A surface made largely of threonines, serines, amides and carboxylates is already well served by water, so a binder must make up for each polar group it buries. The site considered here, on the heavy metal-binding protein HIP-like of Mercenaria mercenaria, poses this problem: its loops and strands are mostly polar, with a tryptophan and a few smaller nonpolar side chains among them. The binder is a nanobody of 117 residues. All structures and changes in binding described here are predictions, and none is a measurement.

Target sequence: MPLLNNHQNIFWKSRRKNGKIKMNIEFALLITAVVTSIDVSANEPQCACSKFHYEEQLLEKMVRMEFAVENMKNEMNEAKNTVTKTVEEFNRLKENSAEQTLKNSKDNIRPAFTARLSEHQTKLGHNQPIVFDNIVTNIGQAYSGTTGVFTAPKDGIYYFIATTMSHSGQFVQTEIVRNGESMVKLYSYDKSHEQGTSGVVLHLNVSDEVWVRHLKTQGENLYGHNWSTFSGFQI

Starting nanobody: EVQLVESGGGLVQPGGSLTLSCAASGFSFSKALMAWYRQAPGKKRELVAYILIKGYGFYMKSVKGRFTISRDNAKNSVYLQMNSLRAEDTAVYYCAAIIPGERHYYWGQGTLVTVSS

Here is the predicted structure of the unmutated complex.
Amino acid sequence: MPLLNNHQNIFWKSRRKNGKIKMNIEFALLITAVVTSIDVSANEPQCACSKFHYEEQLLEKMVRMEFAVENMKNEMNEAKNTVTKTVEEFNRLKENSAEQTLKNSKDNIRPAFTARLSEHQTKLGHNQPIVFDNIVTNIGQAYSGTTGVFTAPKDGIYYFIATTMSHSGQFVQTEIVRNGESMVKLYSYDKSHEQGTSGVVLHLNVSDEVWVRHLKTQGENLYGHNWSTFSGFQI
Amino acid sequence: EVQLVESGGGLVQPGGSLTLSCAASGFSFSKALMAWYRQAPGKKRELVAYILIKGYGFYMKSVKGRFTISRDNAKNSVYLQMNSLRAEDTAVYYCAAIIPGERHYYWGQGTLVTVSS
């Protein structure tokens, strides 16, 4: 029925009005009905008793209407307060849910890193840490390119792998350590340059520290220029 | 709010000693790596020493054997014992905190160490 506009235009007021306008129309119709009752009384011959009775009935109806309006105001205020409290509680629950979701996301981050050695290291001392300073990946920010240390943010199983490159005609010996305890060793040697690689799977507790350090007391050299690398991730 | 407050800097003669202190607040000190950096005039800030959560200390080559880093988790403090000081050790020394899982480091205001006769 796409075009009953003439029929609907005649009666448009009742269909297009929302609750507030509908209430005003219903209130006006109530007043009109009361006025119509008074007009029926006014069509009778003038009598002082009849006019006085008519005015008394009109006043009584107006007082009842004022009482009804006041009760509606009170009910609206109570409803407004209820809605306000409900919105406040909804916002509180929404904020608590968002906080928990953020916490769960942080707890589910699986740390992963890859770092490379930018500069040659020369005359490495015994137990000198190798600081792989050139970050490729550092998910969870558990690896520091300044200290060369991976710090476990949560208990779990982790994989670590390191590659060290020797200088031509030299060897270099390093180890992956957990909390200062040797886990695996790396050895690199060749007449040119050679990469030695070892990996290890470790169970770590929160705050356990994993790094690569120089093994020997003799000064050895480690080839940089991103040829030597250190990586790890949570399984 | 994370705060690091250095103290113990001053004027000292070559061969002398100083102990720097850094009081920390606003984070879990026992779960952070702590470091000392220094910056000489006109130079880039450089790492001097750092100490791991488990207490392992590491040093730049030029200070190894002369400086000792230590931490006291009960006092939320990190220390740098500097012995056999040289003129080239003259710098502003900064305390830094490296909190695993956070991208940026936290820094103190610095304390001046001057080594001159």

Numbering is sequential along each chain and follows no antibody scheme. Each trial makes one edit to the incumbent, the best nanobody so far.

## Trial 1: Ile53Leu

Ile53, in the binder's CDR2, rests against target Ser207 and Glu209, and its backbone hydrogen-bonds to Glu209. With leucine in its place, the variant scores far below the starting design. No reliable bound arrangement emerges. Since the side chains are isomers, shape probably matters here, perhaps through isoleucine's branch close to the backbone.

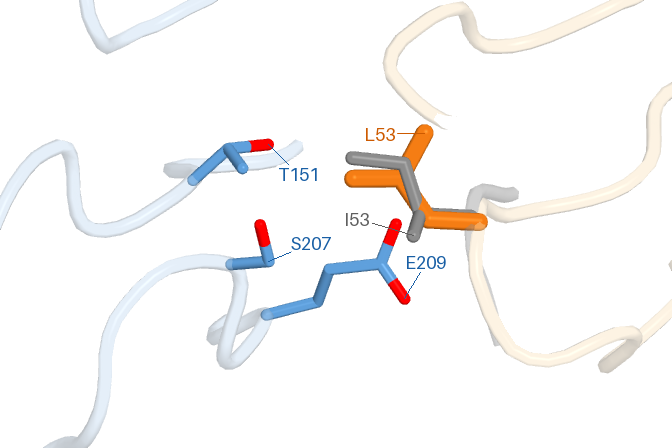
Ile53Leu beside target Thr151, Ser207 and Glu209, with the old side chain in gray, the new one in orange and target residues in blue. Only one of the repeated predictions is pictured each time, with dashes for its possible hydrogen bonds; some don't hold up in repeat predictions, and the text doesn't count them.

## Trial 2: Leu33Thr

Binder Leu33, in CDR1, lies against target Thr147 and Val149. Computed binding goes up with threonine, and this variant becomes the incumbent. Thr33 only grazes target Thr147 and Glu209, so added contact does not explain the gain. A smaller, more polar side chain may be easier to accommodate beside these polar groups.

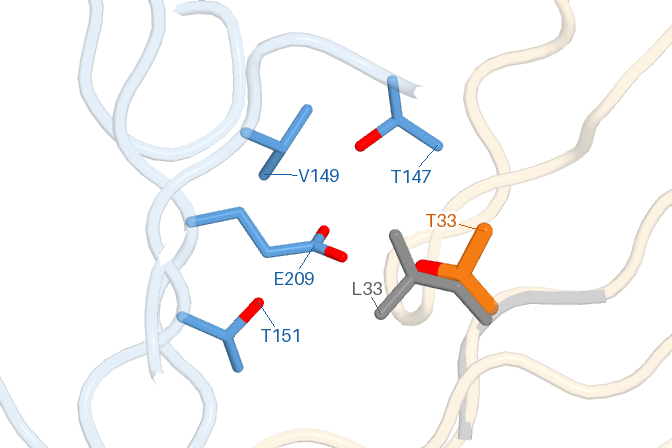
Leu33Thr with target Thr147, Val149, Thr151 and Glu209.

## Trial 3: Tyr56His

Tyr56 of CDR2 contacts target Asn179, Gly180 and Trp211 and hydrogen-bonds to the Asn179 backbone. The histidine variant ranks level with the incumbent and is not adopted. His56 still meets Asn179 and Trp211, which suggests that the lost hydrogen bond and Gly180 contact contribute little.

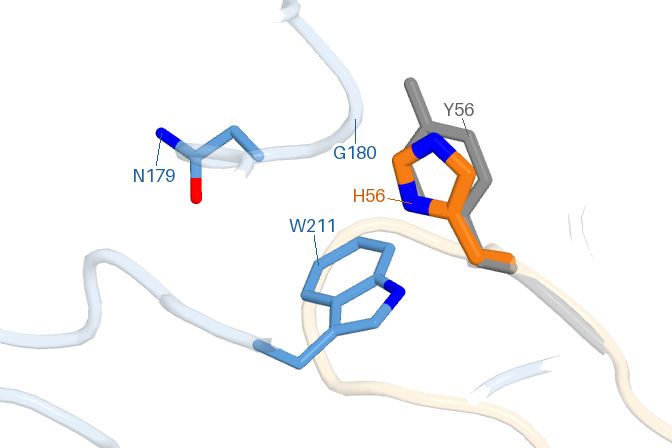
Tyr56His with target Asn179, Gly180 and Trp211.

## Trial 4: Tyr50Leu

Tyr50 of CDR2 leans on target Thr147 and hydrogen-bonds to its backbone. On the change to leucine, the modelled interface deteriorates sharply. Leu50 still touches Thr147 but has no hydroxyl for the bond, a plausible cause of the drop. A new salt bridge from binder Lys54 to target Asp208 and a hydrogen bond from binder Lys64 to the target His126 backbone do not compensate.

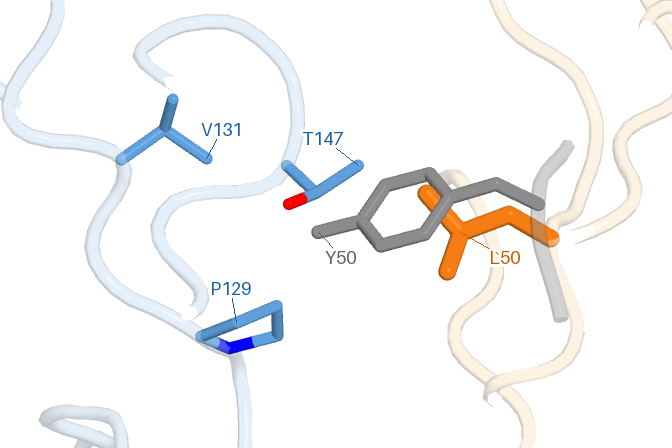
Tyr50Leu with target Pro129, Val131 and Thr147.

## Trial 5: Gly101Thr

Gly101 of CDR3 forms a backbone-to-backbone hydrogen bond with target Gln141. Threonine here ranks far worse than the incumbent. The nanobody can no longer be placed with confidence. Glycine takes little room and allows unusual backbone angles, and the loop may need either property to approach the target.

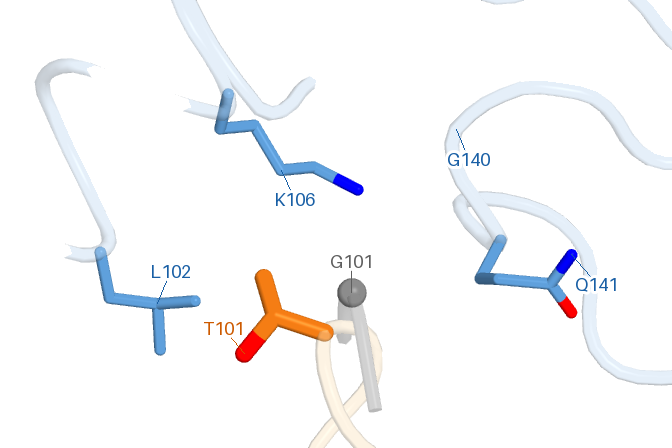
Gly101Thr with target Leu102, Lys106, Gly140 and Gln141.

## Trial 6: Lys54Thr

Lys54 of CDR2 lies along target Asn179, while its backbone hydrogen-bonds to target Glu209. Computed binding goes down steeply with threonine. The resulting complex is too uncertain for contacts to be assigned. A short, branched side chain might fail to reach Asn179 or disturb the backbone facing Glu209.

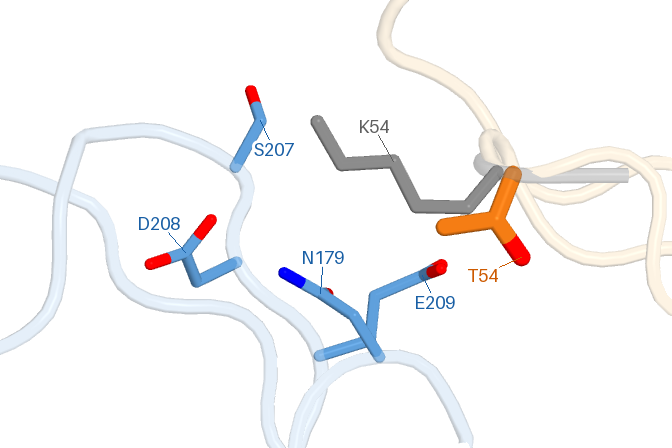
Lys54Thr laid onto the earlier design's pose, with target Asn179, Ser207, Asp208 and Glu209.

## Trial 7: Tyr50Lys

Lysine replaces binder Tyr50, which touches target Thr147 and bonds to its backbone. The variant scores far below the incumbent and has no dependable pose. Lysine can donate hydrogen bonds, but a flexible, charged chain is probably a poor substitute for a hydroxyl held on a rigid ring.

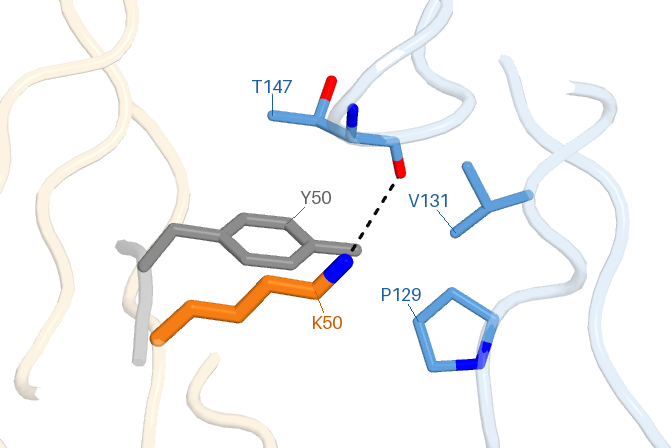
Tyr50Lys with target Pro129, Val131 and Thr147.

## Trial 8: Ile53Arg

Binder Ile53, in contact with target Ser207 and Glu209, becomes arginine. The design ranks far worse, and its position on the target is unresolved. Although a positive charge might seem suited to Glu209, the result suggests, as with leucine, that side-chain shape counts for more.

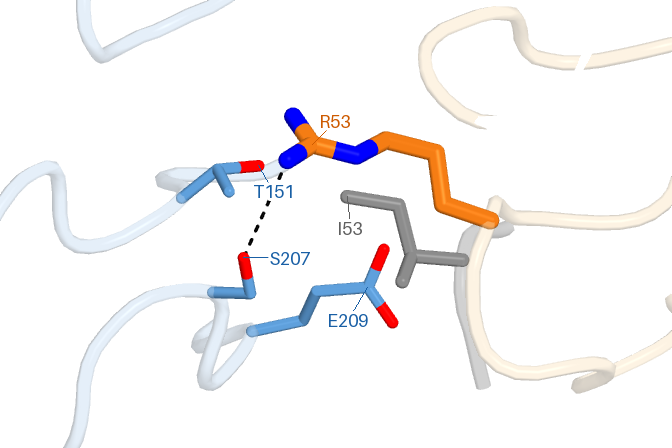
Ile53Arg with target Thr151, Ser207 and Glu209.

## Trial 9: Arg103Glu

Arg103 of CDR3 rests against target Gln141, and glutamate reverses its charge. Computed binding is essentially unchanged, so the incumbent keeps arginine. Glu103 only brushes Gln141, implying that neither the charge nor a close contact is important at this position.

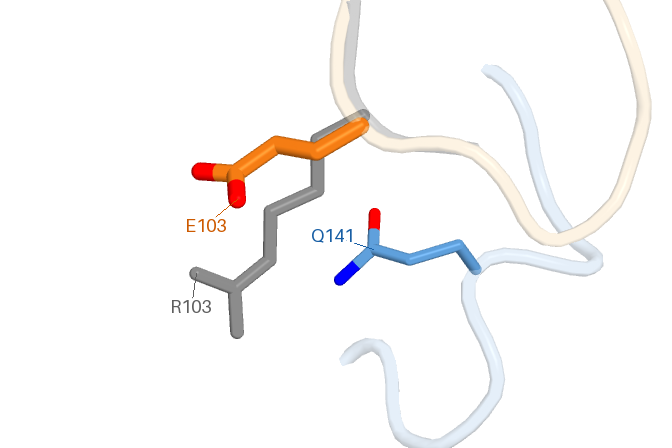
Arg103Glu with target Gln141.

## Trial 10: Leu52Phe

Leu52 of CDR2 sits among target Val149, Glu209 and Trp211. With phenylalanine, the modelled interface deteriorates severely. No trustworthy pose remains to show why. Both residues are hydrophobic, so the likeliest explanation is that the larger, rigid ring does not fit the space that leucine fills.

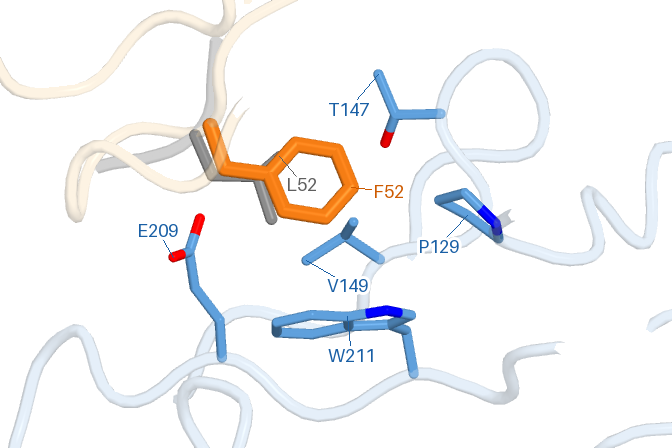
Leu52Phe with target Pro129, Thr147, Val149, Glu209 and Trp211.

## Trial 11: Tyr105Asp

Tyr105 of CDR3 hydrogen-bonds to target Ser144 and Thr146 and lies against the latter. The aspartate variant scores above the incumbent and replaces it, carrying Leu33Thr/Tyr105Asp forward. Asp105 loses those bonds and scarcely reaches Thr146, but binder Ile98 now settles against that threonine. Removing the ring may let CDR3 sit more comfortably, while water could satisfy the freed hydroxyls.

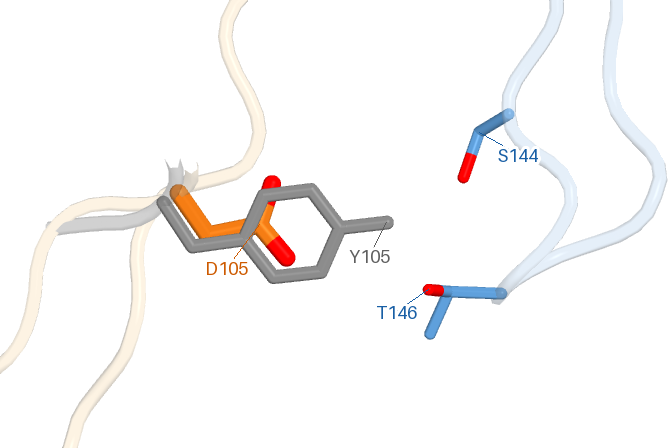
Tyr105Asp with target Ser144 and Thr146.

## Trial 12: Gly101Ser

Serine replaces binder Gly101, whose backbone pairs with that of target Gln141. Computed binding goes down. Ser101 keeps this bond and adds a hydrogen bond to the target Gly140 backbone, but binder Ile98 loses contact with target Thr146. Even a small side chain seems to shift the loop, consistent with the greater penalty for the bulkier threonine.

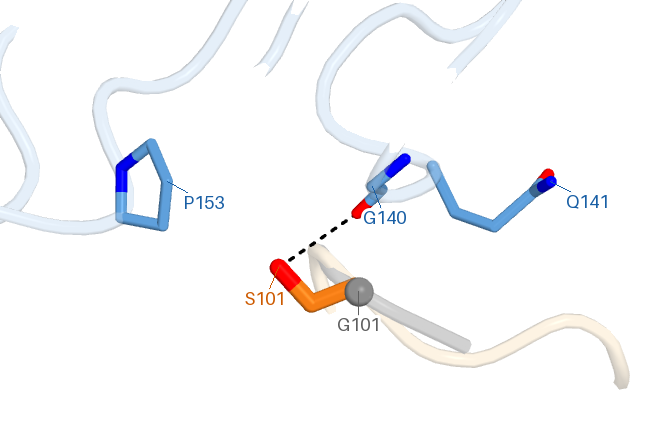
Gly101Ser with target Gly140, Gln141 and Pro153.

## Trial 13: Ile53Arg

In the present incumbent, binder Ile53 touches target Glu209 and bonds to it through the backbone. Arginine, tried on this background, ranks far worse. This time a pose is obtained, in which Arg53 contacts target Ser207 and Glu209 and hydrogen-bonds to the Ser207 backbone. However, binder residues 53 and 54 lose their backbone bonds to Glu209, and binder Tyr56 leaves target Gly180. Accommodating arginine appears to pull CDR2 out of position.

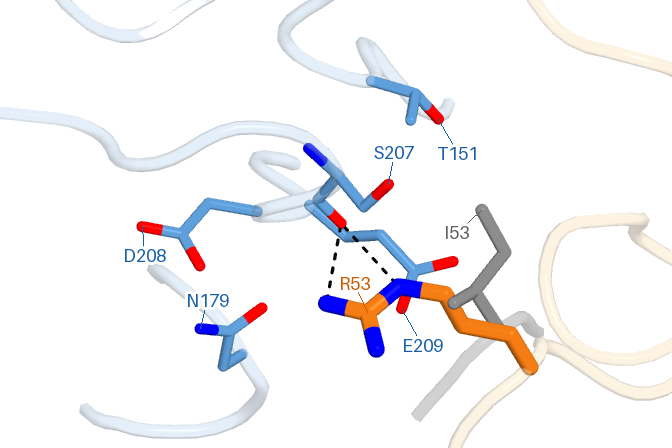
Ile53Arg with target Thr151, Asn179, Ser207, Asp208 and Glu209.

## Trial 14: Tyr50Ser

Binder Tyr50, the hydrogen-bonding partner of the target Thr147 backbone, is shortened to serine. The variant scores far below the incumbent. Ser50 makes no lasting contact with the target, and binder Ile53 and Ile98 no longer rest against target Glu209 and Thr146, respectively. Binder Tyr37 now touches target Thr146 and bonds to its backbone, and binder Lys64 bonds to the target His126 backbone, without making up the loss. Taken with leucine and lysine, this suggests that the position needs both tyrosine's reach and its hydroxyl.

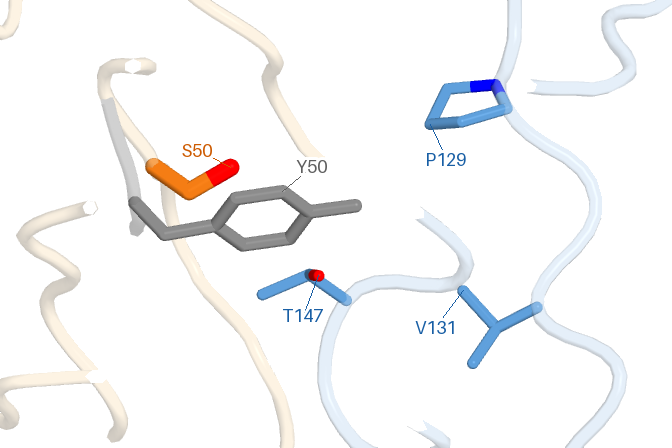
Tyr50Ser with target Pro129, Val131 and Thr147.

## Trial 15: Arg103Gln

Binder Arg103, lying against target Gln141, becomes neutral glutamine. The modelled interface holds about steady, and the incumbent stands. Gln103 preserves the contact. Positive, negative and neutral side chains have now performed alike, probably because the position remains largely exposed to solvent.

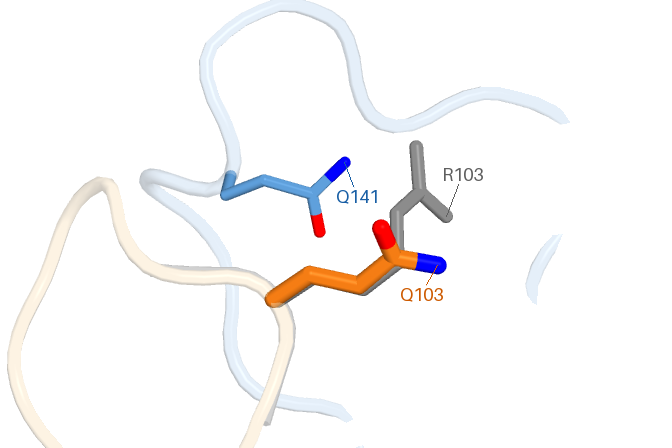
Arg103Gln with target Gln141.

## Trial 16: Ile53Tyr

Tyrosine replaces binder Ile53, which contacts target Glu209 and offers it a backbone hydrogen bond. Computed binding goes down by a wide margin. The prediction settles on no convincing complex. The ring may crowd the target strand, in line with the apparent need for isoleucine's compact shape.

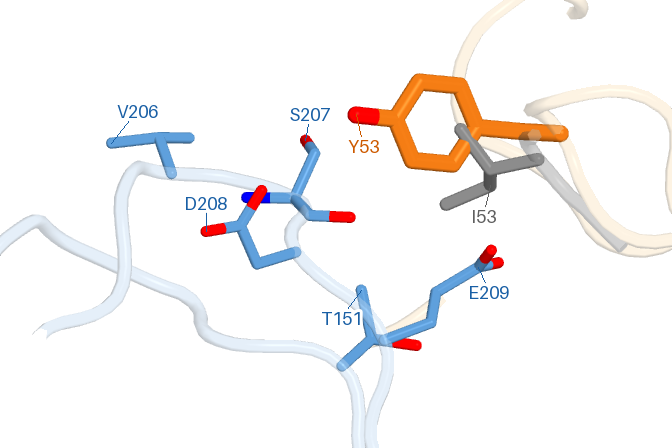
Ile53Tyr with target Thr151, Val206, Ser207, Asp208 and Glu209.

## Trial 17: Tyr56Ile

Binder Tyr56 spans target Asn179, Gly180 and Trp211, with a hydrogen bond to the Asn179 backbone. Isoleucine scores about the same and is not carried forward. Ile56 touches only Trp211. That contact is common to tyrosine, histidine and isoleucine, so covering the tryptophan may be all this position needs to do.

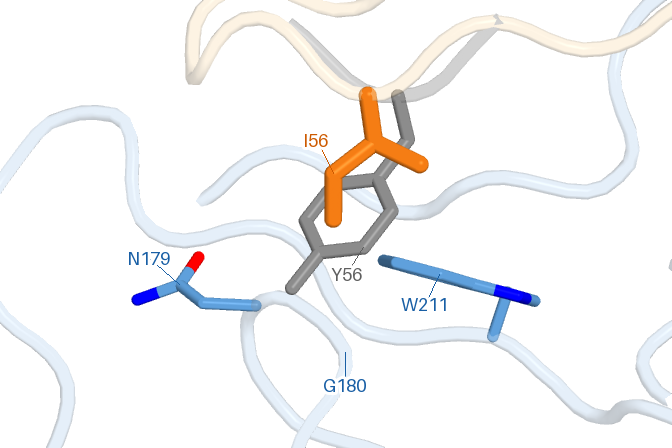
Tyr56Ile with target Asn179, Gly180 and Trp211.

## The resulting design

The best design of the series is Leu33Thr/Tyr105Asp, which ranks far better than the start and has a confidently predicted interface.

Final nanobody: EVQLVESGGGLVQPGGSLTLSCAASGFSFSKATMAWYRQAPGKKRELVAYILIKGYGFYMKSVKGRFTISRDNAKNSVYLQMNSLRAEDTAVYYCAAIIPGERHDYWGQGTLVTVSS

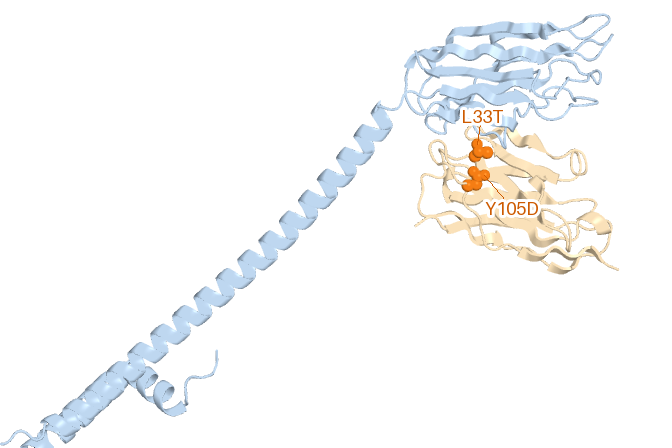
The whole final complex, with the target in pale blue, the binder in pale orange and the side chains that differ from the start as orange spheres.

The predictions favor an interface carried mainly by the binder's CDR2. Position 50 is best served by tyrosine, whose hydroxyl reaches the target Thr147 backbone. Position 52 prefers leucine to a larger ring against target Val149, Glu209 and Trp211. Binder Ile53 and Lys54 present their backbones to Glu209, and every replacement tried at either lowers computed binding greatly. In CDR3, glycine is favored at position 101, where the loop meets the target Gln141 backbone. Binder Phe58, Ile98 and Pro100 also contact the target, but their importance is untested.

Elsewhere the binder has more latitude. Position 56 accepts aromatic or aliphatic side chains that reach target Trp211, and position 103 accepts long polar ones of either charge or none. At positions 33 and 105, the predictions favor threonine and aspartate, small polar residues that make little contact. They disfavor added bulk at 52, 53 and 101, and edits that gain a new hydrogen bond or salt bridge while giving up the existing bonds to target Thr147 or Glu209.